Student: Which surface of the target does this nanobody cover?

Tutor: It covers a helical patch and a neighboring loop and strand on an Alteromonadaceae antibiotic biosynthesis monooxygenase. Every structure and binding effect here is computed, not measured.

Student: The target sequence is: MVTEMARLVVSPENKIRFEKAVSLAVEHFKQAEGCHSFALDAVIENEGEYVLLVRWDSVEAHMETFRQSEGFAAWRSLVSEFFIAPPAVVHTRTVIDGF

The starting nanobody is: DVQLVESGGGLVQAGGSLRLSCAASGFTFSNGSSYWGRQAPGKGREWVSGISGSGRSTAYASSVKGRFTISRDNAKNTLYLQMNNLKPEDTALYYCAKDDQRTIGGIIYDEPLYWGQGTQVTVSS

Tutor: Numbering runs sequentially along each chain, without an antibody scheme. Substitutions are always in the binder, and each mutant is built on and compared with the incumbent, the best design so far.

Student: In CDR3, Ile108 lies against target Met63 and pairs backbones with Val89, while Glu111 grazes target Arg76 and Pro86. Should I expect Ile108 to Leu with Glu111 to Ile to boost binding?

Tutor: No, expect a decline. No reliable pose emerges, so contacts cannot explain it.

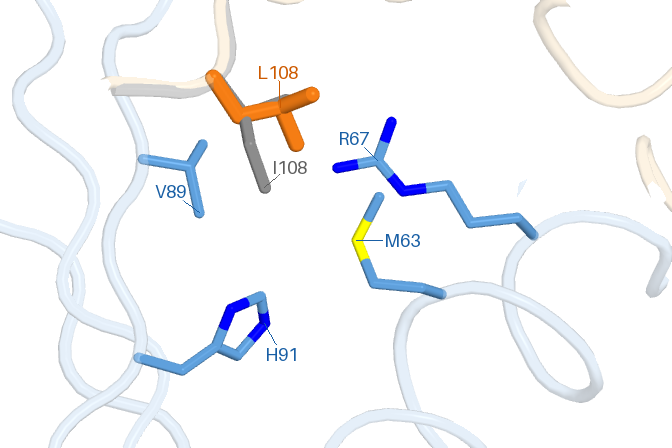
Ile108 to Leu near target Met63 and Val89, with the old side chain gray, the new orange and target residues blue. These views use one predicted model apiece and draw its polar contacts as dashes; the discussion ignores those that don't recur across predictions.

Student: Ser57 in CDR2 hydrogen-bonds to target Gln68, and Ile107 in CDR3 touches target Ala88. Does Ser57 to Asp with Ile107 to Phe retain less affinity than the incumbent?

Tutor: Yes, far less is predicted. The placement is uncertain; either added charge or added bulk could be responsible.

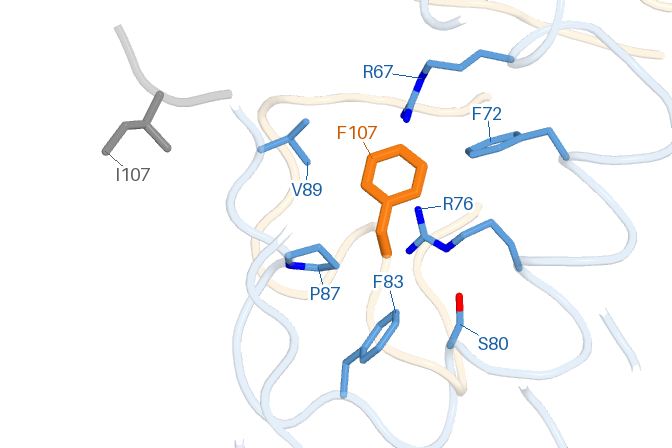
Ile107 to Phe, overlaid on the incumbent's pose near target Phe72, Pro87 and Val89.

Student: Thr58 in CDR2 brushes target Gln68. Asp110 in CDR3 salt-bridges target Arg67 and Arg76 and pairs backbones with Pro87. Before I order Thr58 to Val with Asp110 to Gly, does it hurt binding?

Tutor: Yes, predicted binding suffers. There is no dependable pose, but removing an acid between two arginines is a plausible cost.

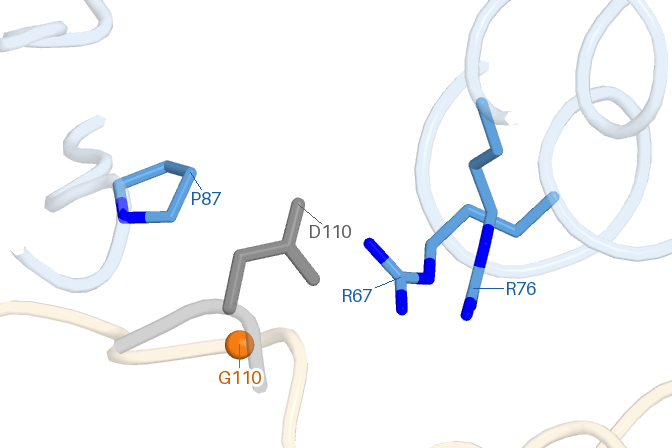
Asp110 to Gly beside target Arg67, Arg76 and Pro87.

Student: Asn31 in CDR1 has no steady target contact. Say what Asn31 to Asp does to the interaction.

Tutor: Nothing notable; the modelled interaction holds and the incumbent stays. Asp31 finds no lasting partner either, which probably explains it.

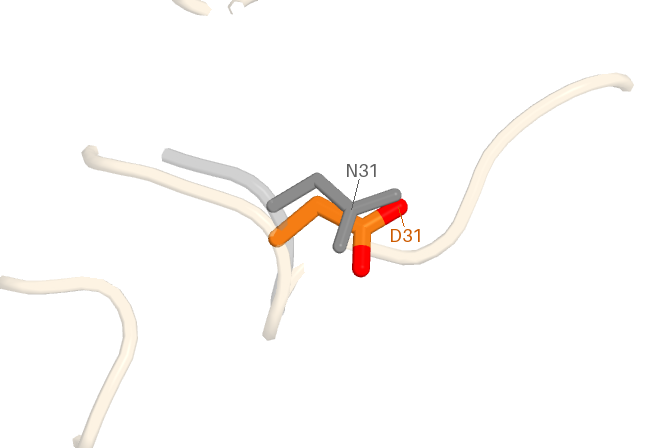
Asn31 to Asp, with no target residue close enough to draw.

Student: Gly50 in CDR2 skims target Gln68; Asp99 in CDR3 salt-bridges target Arg67 and touches Phe72. Can you tell me whether Gly50 to Arg with Asp99 to Asn damages the interface?

Tutor: Yes, predicted binding suffers badly. The geometry is unresolved, but both substitutions make the binder more positive, which may clash with the target's arginines.

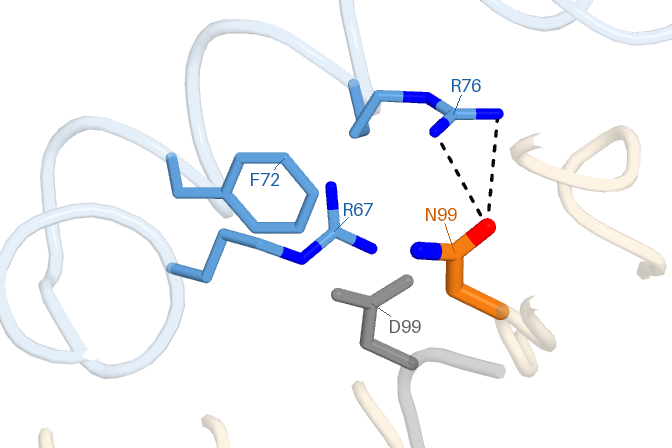
Asp99 to Asn near target Arg67, Phe72 and Arg76.

Student: Near Gly50, Ser52 hydrogen-bonds to target Glu64 and rests against Gln68. Should I expect a boost from Gly50 to His with Ser52 to Asn?

Tutor: No, expect a decline. Larger side chains might crowd the target helix, though no trustworthy pose confirms that.

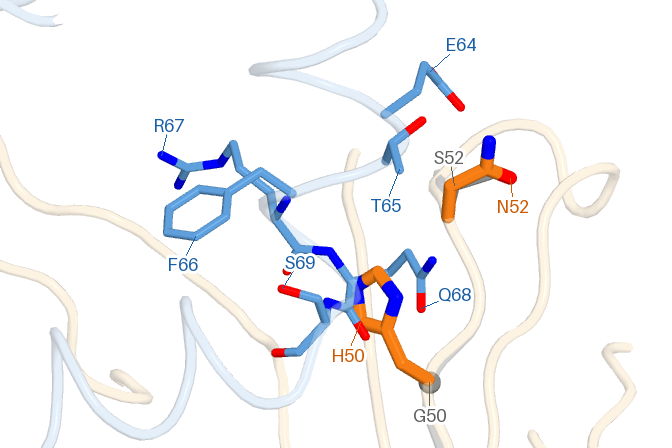
Ser52 to Asn and Gly50 to His, overlaid on the incumbent's pose near target Glu64 and Gln68.

Student: Ser52 to Gly with Asp99 to Val replaces those partners of target Glu64 and Arg67. Does this mutant retain less affinity?

Tutor: Yes, it is predicted to retain less. Its placement is unclear, and losing either polar group could matter.

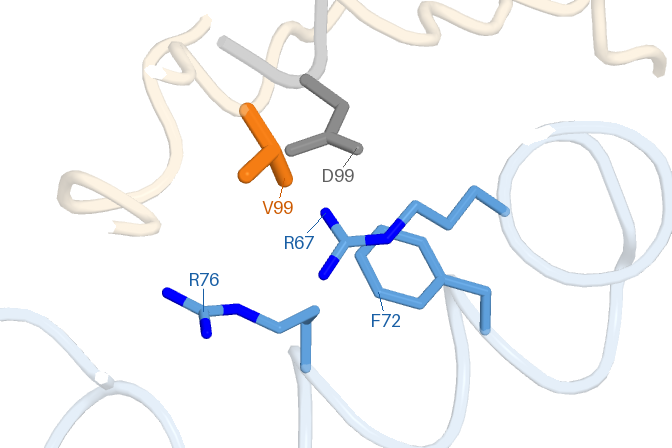
Asp99 to Val near target Arg67, Phe72 and Arg76.

Student: Ser57 to Met alone replaces a hydroxyl bonded to target Gln68. Before it goes on the order sheet, does it hurt?

Tutor: Yes, computed binding suffers. Without a reliable pose, I can only suspect that methionine is too long for this polar spot.

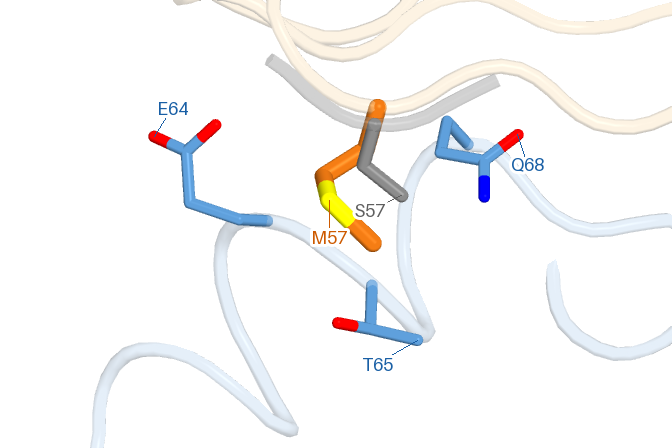
Ser57 to Met near target Glu64, Thr65 and Gln68.

Student: Tyr109 in CDR3 lies against target Pro86 and Ala88. Say what Tyr109 to Asn does.

Tutor: It greatly loosens the predicted interaction, leaving no convincing pose. A small amide probably cannot replace the ring over that nonpolar patch.

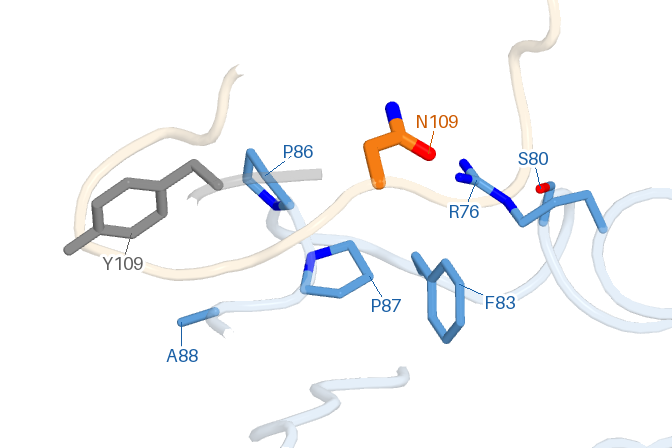
Tyr109 to Asn, overlaid on the incumbent's pose near target Pro86 and Ala88.

Student: Does Asp99 to Glu with Tyr109 to Phe, altering the partners of target Arg67 and Pro86, damage the interface?

Tutor: Yes, binding is expected to suffer severely, conservative as both look. With the arrangement uncertain, either the acid's length or the tyrosine hydroxyl may matter.

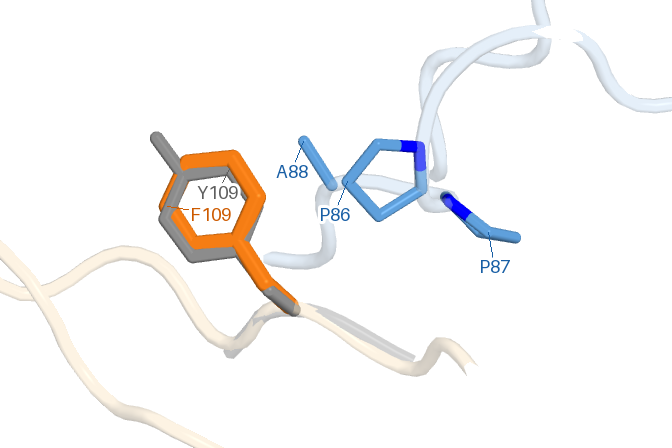
Tyr109 to Phe beside target Pro86, Pro87 and Ala88.

Student: Leu113 in CDR3 leans on target Arg76, and Ser57 bonds to target Gln68. Should Ser57 to Asp with Leu113 to Pro boost binding?

Tutor: No, expect a steep decline, with no settled pose. Both Asp57 mutants fare badly, suggesting repulsion from target Glu64, but neither isolates it, and proline could distort CDR3.

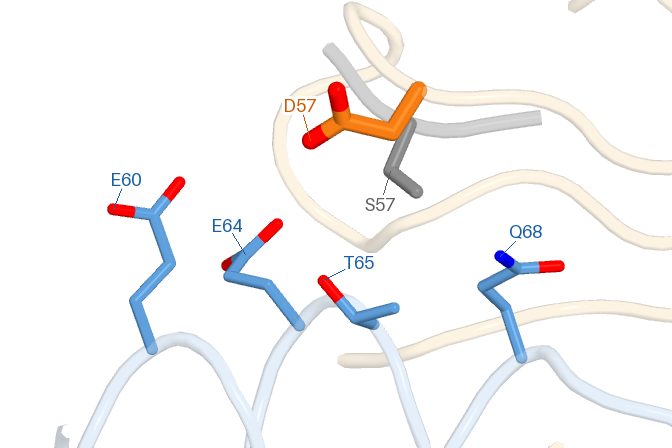
Ser57 to Asp, overlaid on the incumbent's pose near target Glu60, Glu64 and Gln68.

Student: Asp100 in CDR3 lacks a steady contact, and Glu111 grazes target Arg76 and Pro86. Does Asp100 to Gln with Glu111 to Tyr retain less affinity?

Tutor: No, it is predicted to hold more, and becomes the incumbent. Tyr111 lies against target Pro86 and makes a backbone hydrogen bond to target Arg76, which loses its contact with binder Leu113. Gln100 stays unengaged. The ring may suit the proline, though shedding two acids could also contribute.

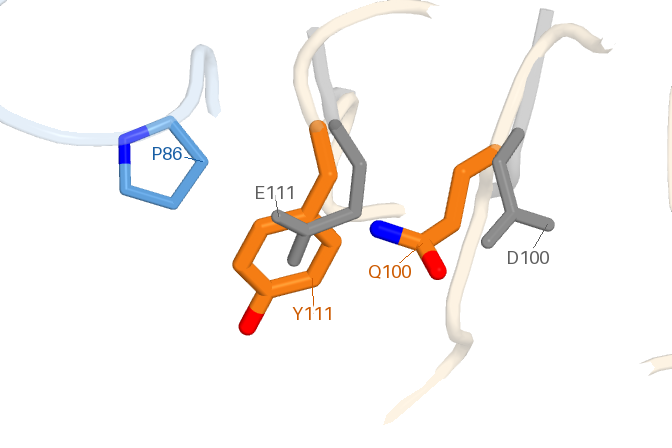
Glu111 to Tyr and Asp100 to Gln, with target Pro86.

Student: In this incumbent, Ser33 in CDR1 touches target Gln68, while Arg56 in CDR2 has no steady partner. Before I order Ser33 to Tyr with Arg56 to Tyr, does it hurt?

Tutor: Yes, modelled binding suffers. Tyr33 reaches target Phe72, Ala73 and Arg76, and Tyr56 brushes target Glu70. But the pose shifts, parting binder Tyr35, Trp47 and Ser52 from target Gln68, Ser69 and Glu64, respectively. The new contacts apparently cannot repay those losses.

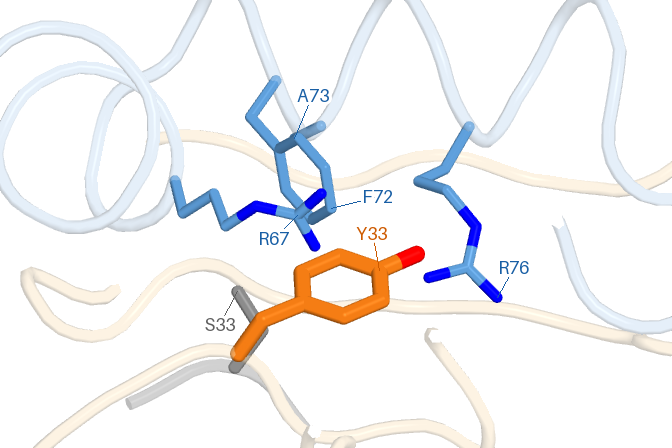
Ser33 to Tyr near target Phe72, Ala73 and Arg76, with the old binder overlaid on the new pose.

Student: Pro112 in CDR3 only just reaches target Arg76. Say what Pro112 to Gly does.

Tutor: It tightens the predicted interaction and is carried forward. Gly112 still only grazes that arginine, while binder Gln101 switches from packing against target Arg67 to hydrogen-bonding with it. A freer backbone may let the loop settle.

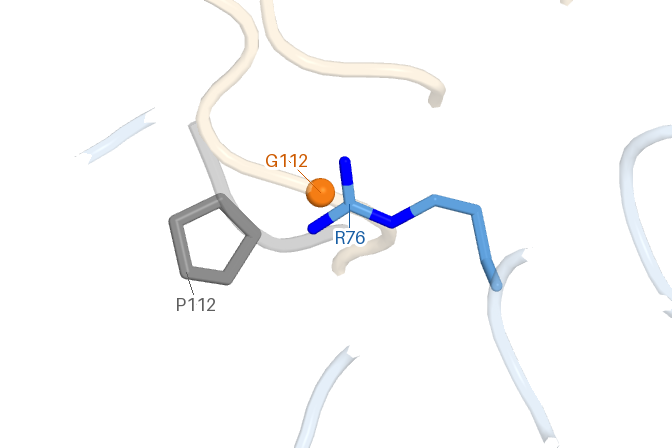
Pro112 to Gly beside target Arg76.

Student: Gln101 now makes that bond, and Ser34 in CDR1 has no stable contact. Would Ser34 to Met with Gln101 to Ile damage the interface?

Tutor: No, predicted binding benefits, giving a new incumbent. Ile101 rests against target Arg67, while Met34 has no steady target partner. Binder Trp47 gains contact with target Ala73, and binder Asp99 a salt bridge to target Arg76. Binder Ser33 loses its hydrogen bonds to the backbone of target Arg67 and Gln68, and binder Ser52 its packing against Gln68. Isoleucine may suit the arginine's hydrocarbon stem, but Met34 could act indirectly.

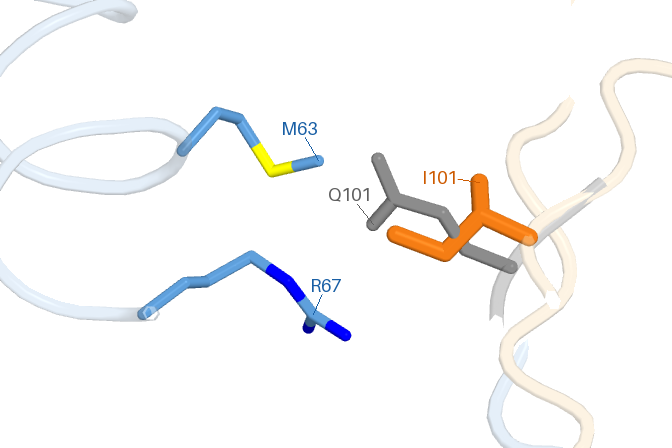
Gln101 to Ile near target Met63 and Arg67.

Student: With Ile101 against target Arg67 and Tyr111 against target Pro86, should I expect a boost from Ile101 to Ser with Tyr111 to Glu?

Tutor: No, expect a decline. Ser101 hydrogen-bonds to that arginine and Glu111 still touches the proline, so nonpolar surface at one or both positions seems worth more than the new bond.

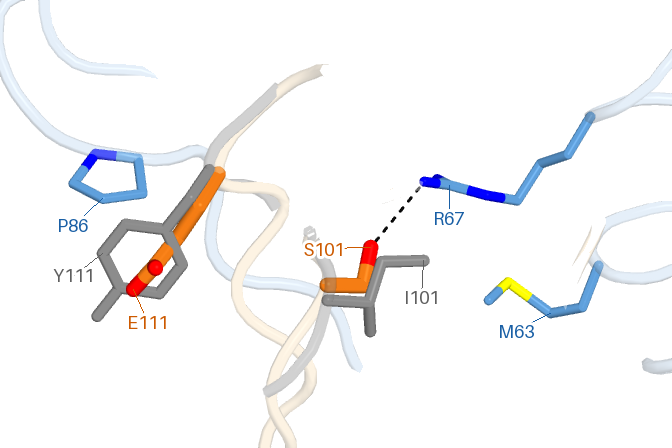
Ile101 to Ser and Tyr111 to Glu, with target Met63, Arg67 and Pro86.

Student: Ser57 both hydrogen-bonds to and rests against target Gln68. Does Ser57 to Thr retain less affinity?

Tutor: No, predicted affinity is about the same, so the incumbent stays. Thr57 keeps the packing but loses the bond, and binder Ala59 loses its backbone hydrogen bond to that glutamine. Given the Met and Asp mutants, being small and neutral may matter more than those bonds.

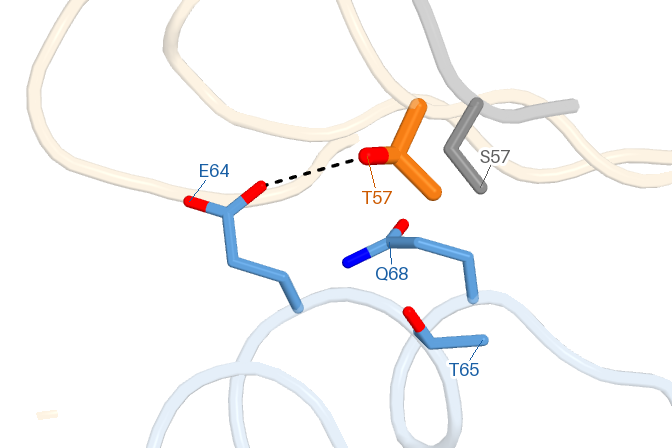
Ser57 to Thr near target Glu64, Thr65 and Gln68.

Student: Which design is best overall?

Tutor: The one carrying Ser34 to Met, Asp100 to Gln, Gln101 to Ile, Glu111 to Tyr and Pro112 to Gly. It is predicted to bind far better than the start, with moderate confidence in its interface.

Its sequence is: DVQLVESGGGLVQAGGSLRLSCAASGFTFSNGSMYWGRQAPGKGREWVSGISGSGRSTAYASSVKGRFTISRDNAKNTLYLQMNNLKPEDTALYYCAKDQIRTIGGIIYDYGLYWGQGTQVTVSS

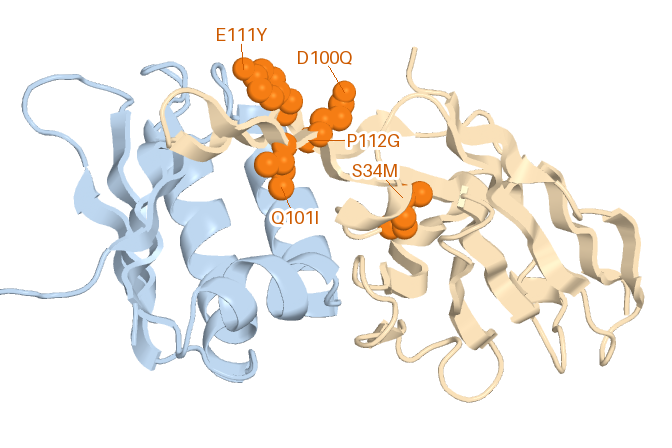
The final complex, with the target pale blue, the binder pale orange and side chains that differ from the start as orange spheres.

Student: So what does this target want from a binder?

Tutor: The predictions favor a CDR3 combining acids with nonpolar packing. Binder Asp99 and Asp110 pair with target Arg67, and Asp99 also with target Arg76, while binder Ile101 and Leu113 lie against those arginines. Binder Ile107, Ile108, Tyr109 and Tyr111 cover target Met63, Pro86, Ala88 and Val89, supported by backbone pairing. Single substitutions support tyrosine over asparagine at binder position 109 and glycine over proline at 112; the other CDR3 preferences rest on pairs.

On the helical side, binder Tyr35, Ser57 and Ala59 surround target Gln68, and framework Trp47 covers target Ser69, Glu70 and Ala73. There the predictions favor a small, neutral residue at binder position 57. More tentatively, they favor avoiding bulk at 33 and 50, proline at 113, and replacement of either interface aspartate.